The target was the carrier domain of nonribosomal peptide synthetase 1 from Ajellomyces capsulatus.

Target sequence: EPQSERERQLAHLWKCLFGAEAEIDVQSNFFDLGGDSLMAMKLVAAARAENLLTSVADIFRHPTLAELAITLKHSD

Starting antibody Fv, with each chain numbered sequentially: VH: QVQLVQSGAEVKKPGASVKVSCKASGYTFTDAIMHWVRQAPGQGLEWMGRILPYNGDTKYAPRLQDRVTMTRDTSTSTVYMELSSLRSEDTAVYYCARQPVMDLLSGGSLDYWGQGTTVTVSS VL: DVVMTQSPLSLPVTLGQPASISCKSSQSLVLGNGRILLNWFQQRPGQSPRRLIYKASIRDSGVPDRFSGSGSGTDFTLKISRVEAEDVGVYYCMQSVKQPRTFGQGTRLEIK

Predicted structure:
Amino acid sequence: EPQSERERQLAHLWKCLFGAEAEIDVQSNFFDLGGDSLMAMKLVAAARAENLLTSVADIFRHPTLAELAITLKHSD
Amino acid sequence: QVQLVQSGAEVKKPGASVKVSCKASGYTFTDAIMHWVRQAPGQGLEWMGRILPYNGDTKYAPRLQDRVTMTRDTSTSTVYMELSSLRSEDTAVYYCARQPVMDLLSGGSLDYWGQGTTVTVSS
Amino acid sequence: DVVMTQSPLSLPVTLGQPASISCKSSQSLVLGNGRILLNWFQQRPGQSPRRLIYKASIRDSGVPDRFSGSGSGTDFTLKISRVEAEDVGVYYCMQSVKQPRTFGQGTRLEIK
């Protein structure tokens, strides 16, 4: 269950990428859901459109929803 | 060229443990996820679990969760799978298989497989 | 778990004739962005599995163009346009949307 605003925002983005039927919780792993580097680049772009900054490297290093949410930064 | 080379065949008695190795070469070891899949004689393929070599994180098939352990050694580019409390039904060929994550188009697939390691459990 | 069901389980084929293998999943393998995470593997006698097709329809490097994959949602097909002797083996579909990864039961292709 996403607990923070960042976790909720990220869960929404992941559902857009993986489908509304995806069962996403805070321990879900991006690559277990079939993610790859192309999908990681799409997540970076989708996050930026919502003023959230991340990177492909951050997704690779922190592939769970909870871990990645901690690394997110807000852009102006 | 990507290669996954596995350790040799093992014969074990029920109740013992087995540890199979898979040495990777031809790519950056921490840039891909390693899976283990087994195949009992005359049967299909059963996913056992996966390990992220980058940080050692594991996820196992629920059926095997209490008996399987996966580890890695980044200095030798080797993944290990250990199965404990062996039963005759664990007789199978055990494969390591790579999920590339830095590839743009992998989609979570398994692109290269090891040659397989036969484990025979007999009394 | 996502259940993958293949048919037929045994497929005798005359050399040079087409072959078709069905794979059905218990849930959709289509992601939100439209990508389809269905994979096909070939296992020749005595060998490890080899990836043939990923993302339902993309042939892996070195796979002859007589192999093609199609389908979406829950229904997928692997076709071989003209079966050759080296095509003998067992073919598996696998879903990669979810853990545990799950495979179909396999389809054994043999030459009659």
């Amino acid at each position: 269950e996403p607990q923070s605003e960042r976790e909720r925002q990220l869960a929404h983005l992941w559902k857009c990428l993986f489908g509304a039927e995806a069962e996403i919780d805070v321990q879900s792993n991006f690559f277990d859901l079939g993610g790859d580097s192309l999908m990681a680049m799409k997540l970076v772009a989708a996050a930026r459109a919502e003023n959230l900054l991340t990177s492909v490297a951050d997704i690779f290093r922190h592939p769970t929803l909870a871990e990645l949410a901690i690394t997110l930064k807000h852009s102006d | 060229q990507v290669q996954l080379v596995q350790s040799g065949a093992e014969v074990k008695k029920p109740g013992a443990s087995v540890k199979v190795s898979c040495k990777a070469s031809g790519y950056t070891f921490t840039d891909a996820i390693m899976h283990w899949v087994r195949q009992a004689p005359g049967q299909g393929l059963e996913w056992m679990g996966r390990i992220l070599p980058y940080n050692g994180d594991t996820k196992y098939a629920p059926r095997l969760q209490d008996r399987v352990t996966m580890t890695r050694d980044t200095s030798t580019s080797t993944v290990y799978m250990e199965l404990s409390s062996l039963r005759s039904e664990d007789t199978a060929v055990y494969y390591c298989a790579r999920q590339p994550v830095m590839d743009l188009l992998s989609g979570g697939s398994l692109d290269y497989w090891g040659q397989g390691t036969t484990v025979t459990v007999s009394s | 778990d996502v259940v993958m069901t293949q048919s037929p389980l045994s497929l005798p084929v005359t050399l040079g004739q087409p072959a078709s293998i069905s794979c059905k999943s218990s849930q959709s393998l289509v992601l939100g962005n439209g990508r389809i995470l269905l994979n096909w593997f070939q296992q020749r006698p005595g060998q490890s599995p080899r990836r043939l097709i990923y993302k339902a329809s993309i042939r892996d490097s070195g796979v002859p163009d007589r192999f093609s994959g199609s389908g979406s949602g829950t229904d997928f097909t692997l076709k071989i346009s003209r079966v050759e002797a080296e095509d003998v083996g067992v073919y598996y579909c696998m879903q990669s949307v979810k853990q545990p990864r799950t495979f179909g039961q396999g389809t054994r292709l043999e030459i009659k």

All structures and binding outcomes here were predicted by computer, not measured.

The first mutant carried heavy D103G, in CDR-H3, where the aspartate had hydrogen-bonded to target S37 through its backbone. It was predicted to bind better than the start and became the incumbent. Glycine kept that bond, while heavy L52 settled against target P63 and heavy N55 bonded to the backbone of target R61. Nearby, heavy M102 traded a backbone bond to target S37 for packing, and some other CDR-H3 contacts were lost. Removing the side chain may have let the loop seat more comfortably.

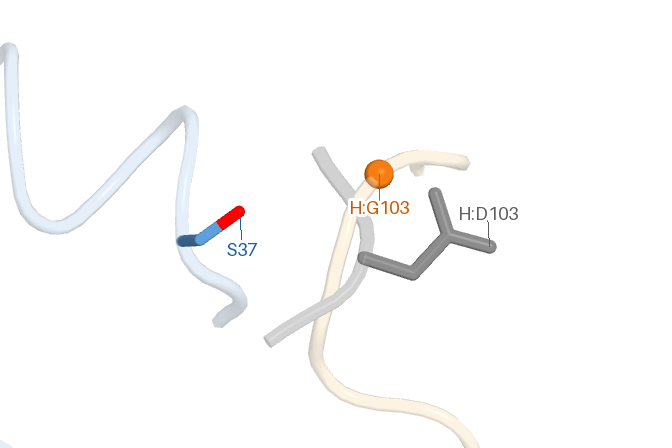
Heavy D103G beside target S37, with the old side chain in gray, the new residue in orange and the target in blue. The close-ups each come from a single predicted structure, whose polar contacts are dashed; the description keeps to bonds found in a majority of the models.

Heavy R50K replaced the CDR-H2 arginine that formed a salt bridge with target D32. This mutant was predicted to bind far worse than the incumbent, and it could not be placed reliably on the target. Since lysine kept the positive charge, the bridge probably depended on the reach of arginine and the hydrogen-bonding geometry of its flat guanidinium group.

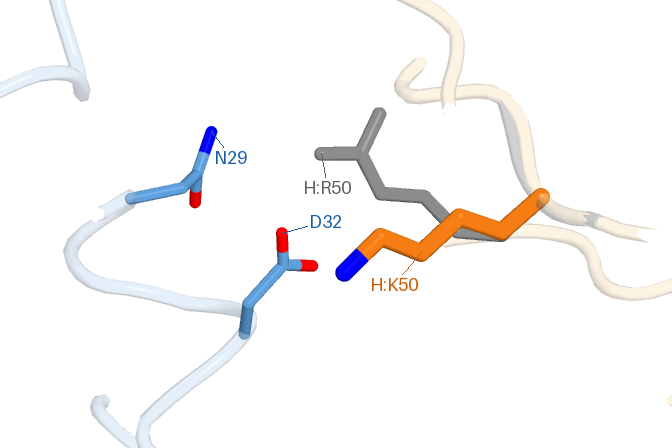
Heavy R50K laid onto the incumbent's pose, with target N29 and D32.

In CDR-H3, heavy M102L changed a methionine that rested against target S37 and F60. Predicted binding was far worse, with no dependable bound structure. Both residues are hydrophobic, so shape was the likelier cause: unbranched methionine can bend along a surface that the shorter, forked leucine may fit poorly.

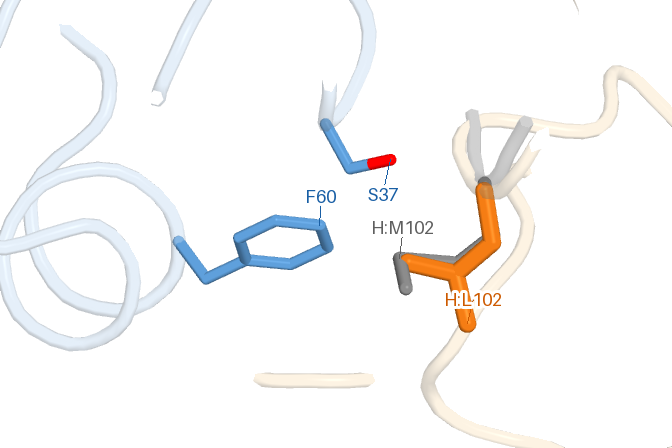
Heavy M102L with target S37 and F60.

Heavy D57N + heavy V101Y altered two loops. The aspartate sat near the like charge of target E67, while the valine lay against target F31 and F60 and shared a backbone hydrogen bond with target S37. The pair was predicted to bind far worse, and no trustworthy complex emerged. Removing a repulsive charge seemed less likely to hurt than crowding a tyrosine against the phenylalanines, but neither swap was tested alone.

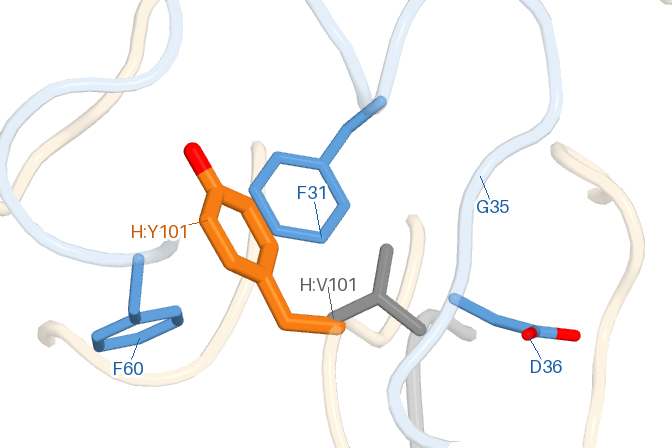
Heavy V101Y with target F31, G35, D36 and F60.

Light G32Q added a side chain to a CDR-L1 glycine that only grazed target G19 and A20. The prediction was for far worse binding, and the antibody's placement became uncertain. Such faint contacts did not explain the loss, though the loop may have needed a backbone turn that favors glycine, or lacked room for glutamine.

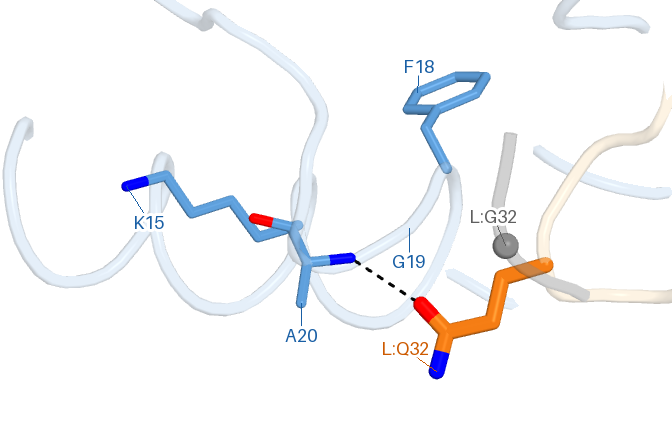
Light G32Q near target K15, F18, G19 and A20.

Light Q99E changed the CDR-L3 glutamine that both touched and hydrogen-bonded to target D32. It too was predicted to bind far worse, leaving no credible structure to inspect. Glutamate has nearly the shape of glutamine, so the probable cause was a negative charge placed directly beside the target's aspartate.

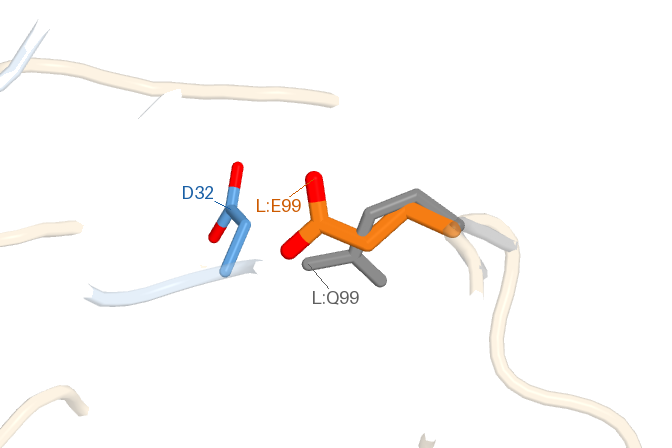
Light Q99E superimposed on the incumbent's pose, beside target D32.

The next mutant combined heavy L105G + light Q99L. The heavy-chain leucine had leaned on target D36 and M39, and the light-chain glutamine had held its hydrogen bond to target D32. This design was predicted to bind far better, and both swaps passed into the new incumbent. Heavy G105 only brushed target D36 and L38. Light L99 still lay against target D32, and light R101 gained a bond to that residue's backbone, although light R35 lost its bond to the backbone of target L33. A more flexible CDR-H3, a snug uncharged neighbor for the aspartate, or both could have produced the gain.

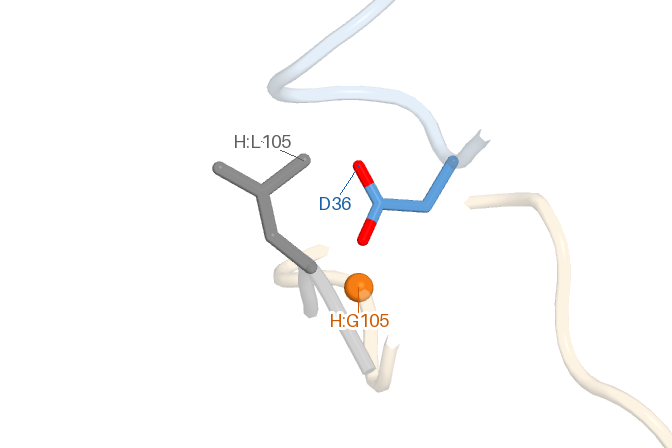
Heavy L105G beside target D36, with the earlier binder laid onto the new pose.

Heavy I33M + light L31K changed an isoleucine that contacted target F31 and a leucine that covered target F18 and M39. Together they were predicted to bind worse than the incumbent. Methionine maintained the contact with target F31, whereas lysine merely skimmed target F18, G19 and A22. The loss of hydrophobic packing pointed to the lysine, although the swaps were not separated.

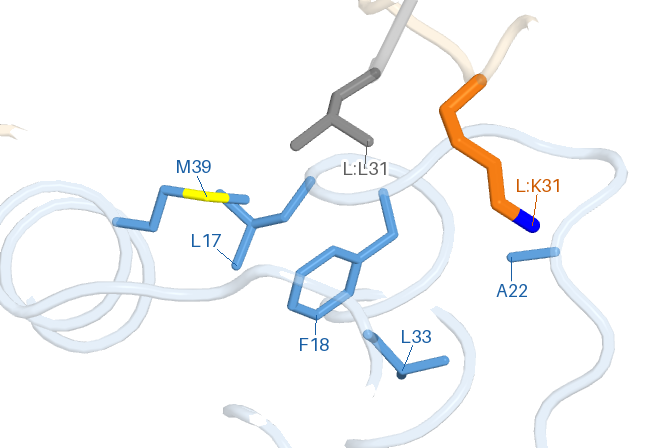
Light L31K with target L17, F18, A22, L33 and M39.

Heavy V101D put an acid in place of the valine nestled against target F31 and F60. Binding was predicted to be worse. Aspartate preserved the backbone bond to target S37 and still met target F31, but no longer packed against target F60. This aromatic patch probably offered a carboxylate little in return for the water it had to shed.

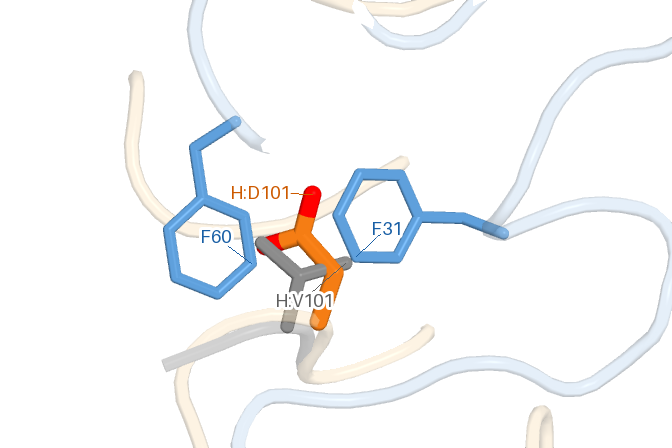
Heavy V101D with target F31 and F60.

In CDR-H2, heavy L52I reshaped a leucine that by then made only glancing contact with target N29 and P63. Predicted binding was about the same, so the incumbent stayed. Isoleucine lightly touched target N29, while heavy V101 and L104 lost their packing against target F60 and L38, respectively. The position appeared tolerant, though the contacts did not explain why those losses cost so little.

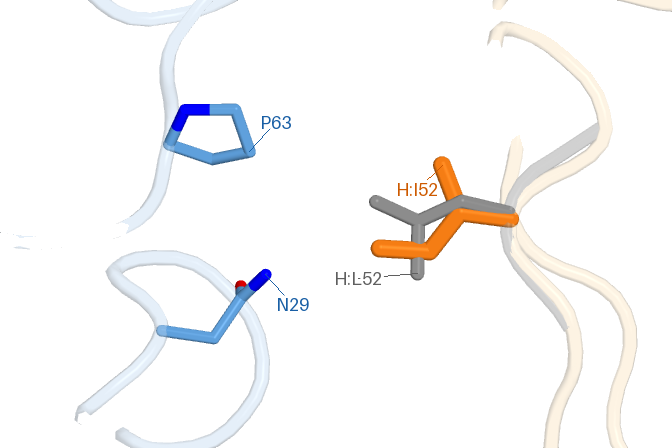
Heavy L52I near target N29 and P63.

Light S28Y enlarged a CDR-L1 serine that had no lasting contact with the target. The mutant was predicted to bind better and took over as the incumbent. Tyrosine made no consistent contact either, so the interface offered no direct explanation. An effect on the shape or steadiness of the loop was one possibility.

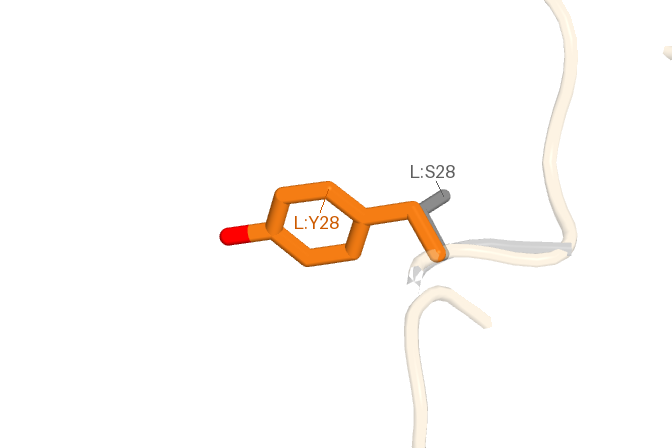
Light S28Y, with the earlier binder laid onto the new pose and no target residue near enough to draw.

Heavy G103I placed a branched side chain on the glycine whose backbone bonded to target S37. It was predicted to bind worse. Isoleucine lost that bond and only brushed target D36 and S37. Heavy L104 picked up contacts with target S37 and heavy K59 formed a salt bridge with target D32, evidently without making up the difference. Glycine had now outperformed both aspartate and isoleucine, suggesting that the site needed compactness or backbone freedom.

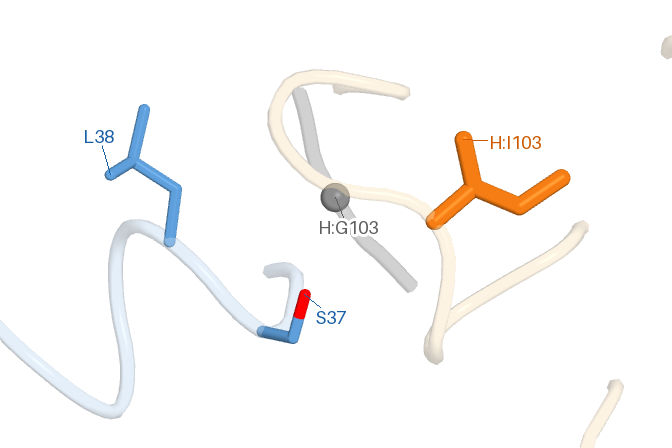
Heavy G103I with target S37 and L38.

Heavy Y54F removed the hydroxyl from a CDR-H2 tyrosine lying against target F60 and R61. The prediction was essentially unchanged, and the swap was not kept. Phenylalanine contacted target F31 and F60, which suggested that the ring did the useful work and the hydroxyl was dispensable.

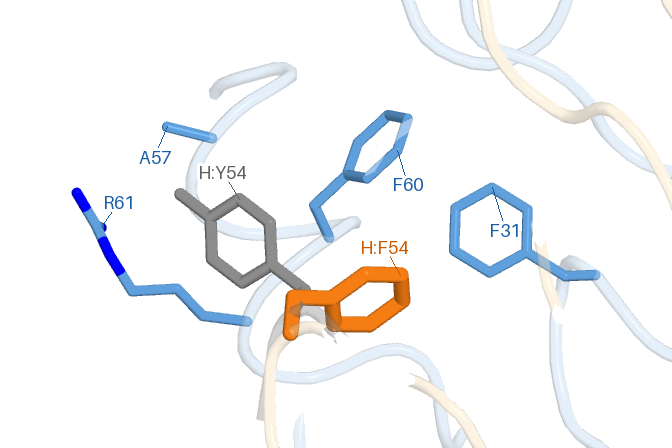
Heavy Y54F among target F31, A57, F60 and R61.

With heavy I33L, the CDR-H1 isoleucine touching target F31 became its isomer. This mutant was predicted to bind about as well as the incumbent, which remained in place. Leucine met the same ring, so the exact branching of this hydrophobic side chain seemed to matter little.

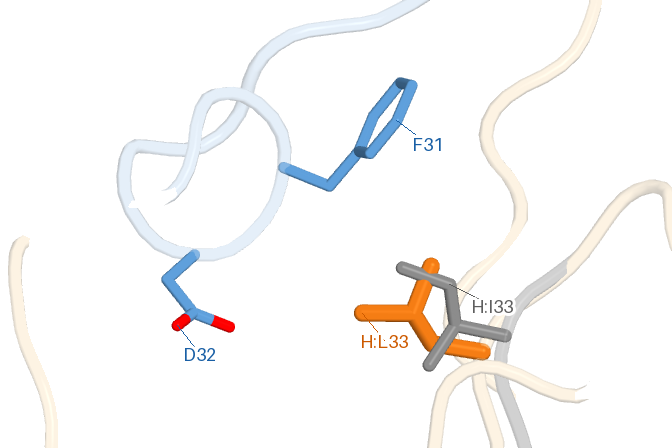
Heavy I33L beside target F31 and D32.

Heavy V101I added a carbon to the valine that sat against target F31 and F60. Predicted binding held level, and valine was retained. Isoleucine reproduced the packing as well as the backbone bond to target S37. The site apparently had room for a slightly larger aliphatic residue but gained nothing from it.

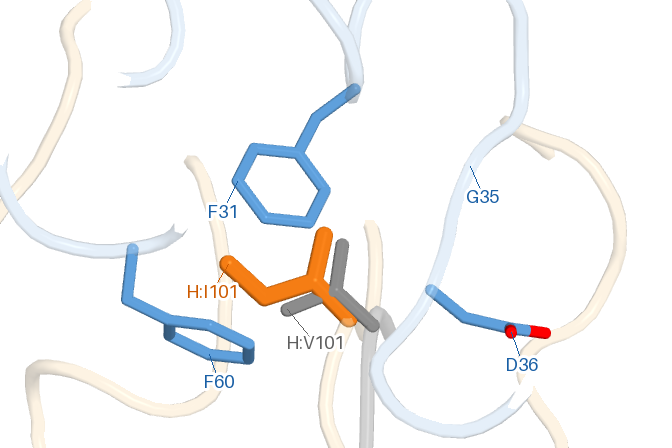
Heavy V101I with target F31, G35, D36 and F60.

Heavy L104F + light R101L replaced a leucine resting on target L38 and an arginine bonded to the backbone of target D32. The combination was predicted to bind far worse. Neither new residue kept a stable contact, and the antibody shifted on the target. Heavy G103, heavy G105 and light R35 also lost their hydrogen bonds to target S37, D36 and G34, respectively. Either the bulkier ring or the missing arginine could have unseated the interface, and their shares could not be told apart.

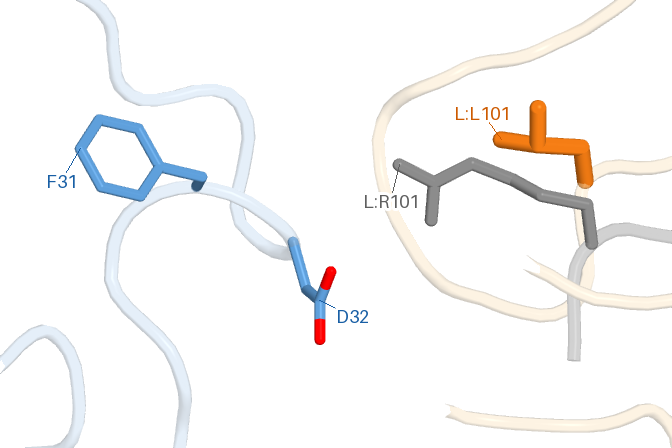
Light R101L near target F31 and D32.

Heavy L52Y introduced an aromatic ring where leucine scarcely reached target N29 and P63. The mutant was predicted to bind much like the incumbent and was not carried forward. Tyrosine lay against target P63 and hydrogen-bonded to the backbone of target F60, and heavy K59 bridged to target D32. However, heavy G105 and light R35 lost their bonds to target D36 and G34, so gains and losses across the interface may have canceled.

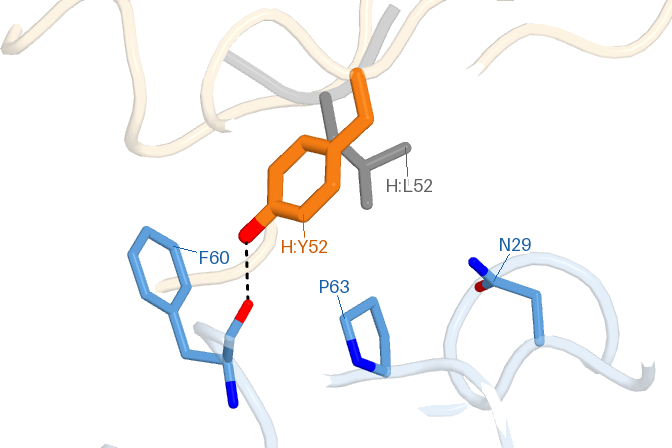
Heavy L52Y with target N29, F60 and P63.

Heavy V101P substituted proline for the valine that contacted target F31 and F60 and bonded through its backbone to target S37. The result was a prediction of far worse binding. Proline retained all of those interactions, and light R35 exchanged its bond to target G34 for a salt bridge with target D36, so the contacts did not account for the drop. Proline's rigid ring may have strained CDR-H3.

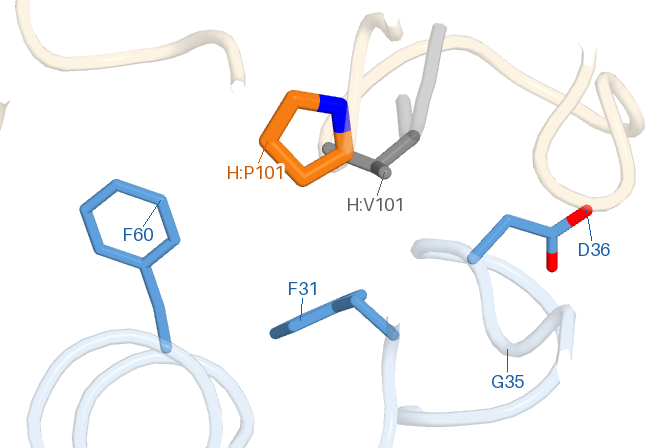
Heavy V101P with target F31, G35, D36 and F60.

The best design overall carried heavy D103G + heavy L105G + light S28Y + light Q99L. It was predicted to bind far better than the start, and its interface was modelled with confidence.

Final sequence: VH: QVQLVQSGAEVKKPGASVKVSCKASGYTFTDAIMHWVRQAPGQGLEWMGRILPYNGDTKYAPRLQDRVTMTRDTSTSTVYMELSSLRSEDTAVYYCARQPVMGLGSGGSLDYWGQGTTVTVSS VL: DVVMTQSPLSLPVTLGQPASISCKSSQYLVLGNGRILLNWFQQRPGQSPRRLIYKASIRDSGVPDRFSGSGSGTDFTLKISRVEAEDVGVYYCMQSVKLPRTFGQGTRLEIK

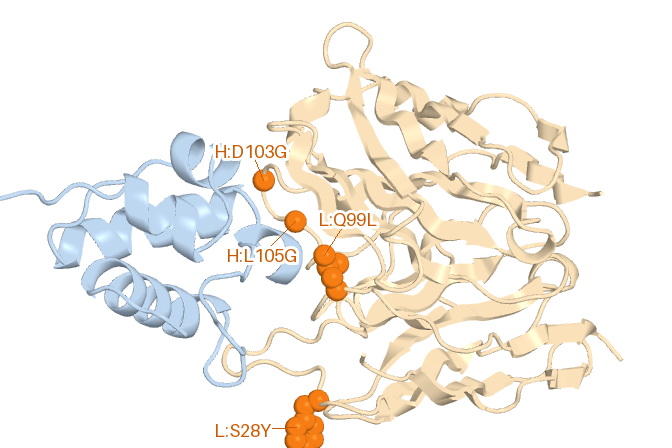
The whole final complex, with the target in pale blue, the binder in pale orange and the side chains that differ from the start as orange spheres.

Taken together, the predictions favored hydrophobic cover for target F31 and F60: valine or isoleucine at heavy 101, methionine at heavy 102, isoleucine or leucine at heavy 33, and tyrosine or phenylalanine at heavy 54. Along target D36 and S37 they favored backbone hydrogen bonds from a glycine-rich CDR-H3, with heavy G103 and G105 flanking the leucine that met target L38. Target D32 was best served by arginine at heavy 50, an uncharged residue at light 99 and a bond to its backbone from light R101. In CDR-L1, glycine was preferred at light 32 and, for unclear reasons, tyrosine at light 28. Heavy 52 accepted leucine, isoleucine or tyrosine. Support for heavy L104 and G105 and for light L31, L99 and R101 came only from paired swaps.

The predictions disfavored acids beside target D32 or the aromatic patch, proline at heavy 101 and side chains at heavy 103. Less certainly, they also disfavored a large ring at heavy 101 and lysine facing target F18 and M39. Even conservative swaps at heavy 50 and 102 were costly, and extra contacts alone were no guarantee of better predicted binding.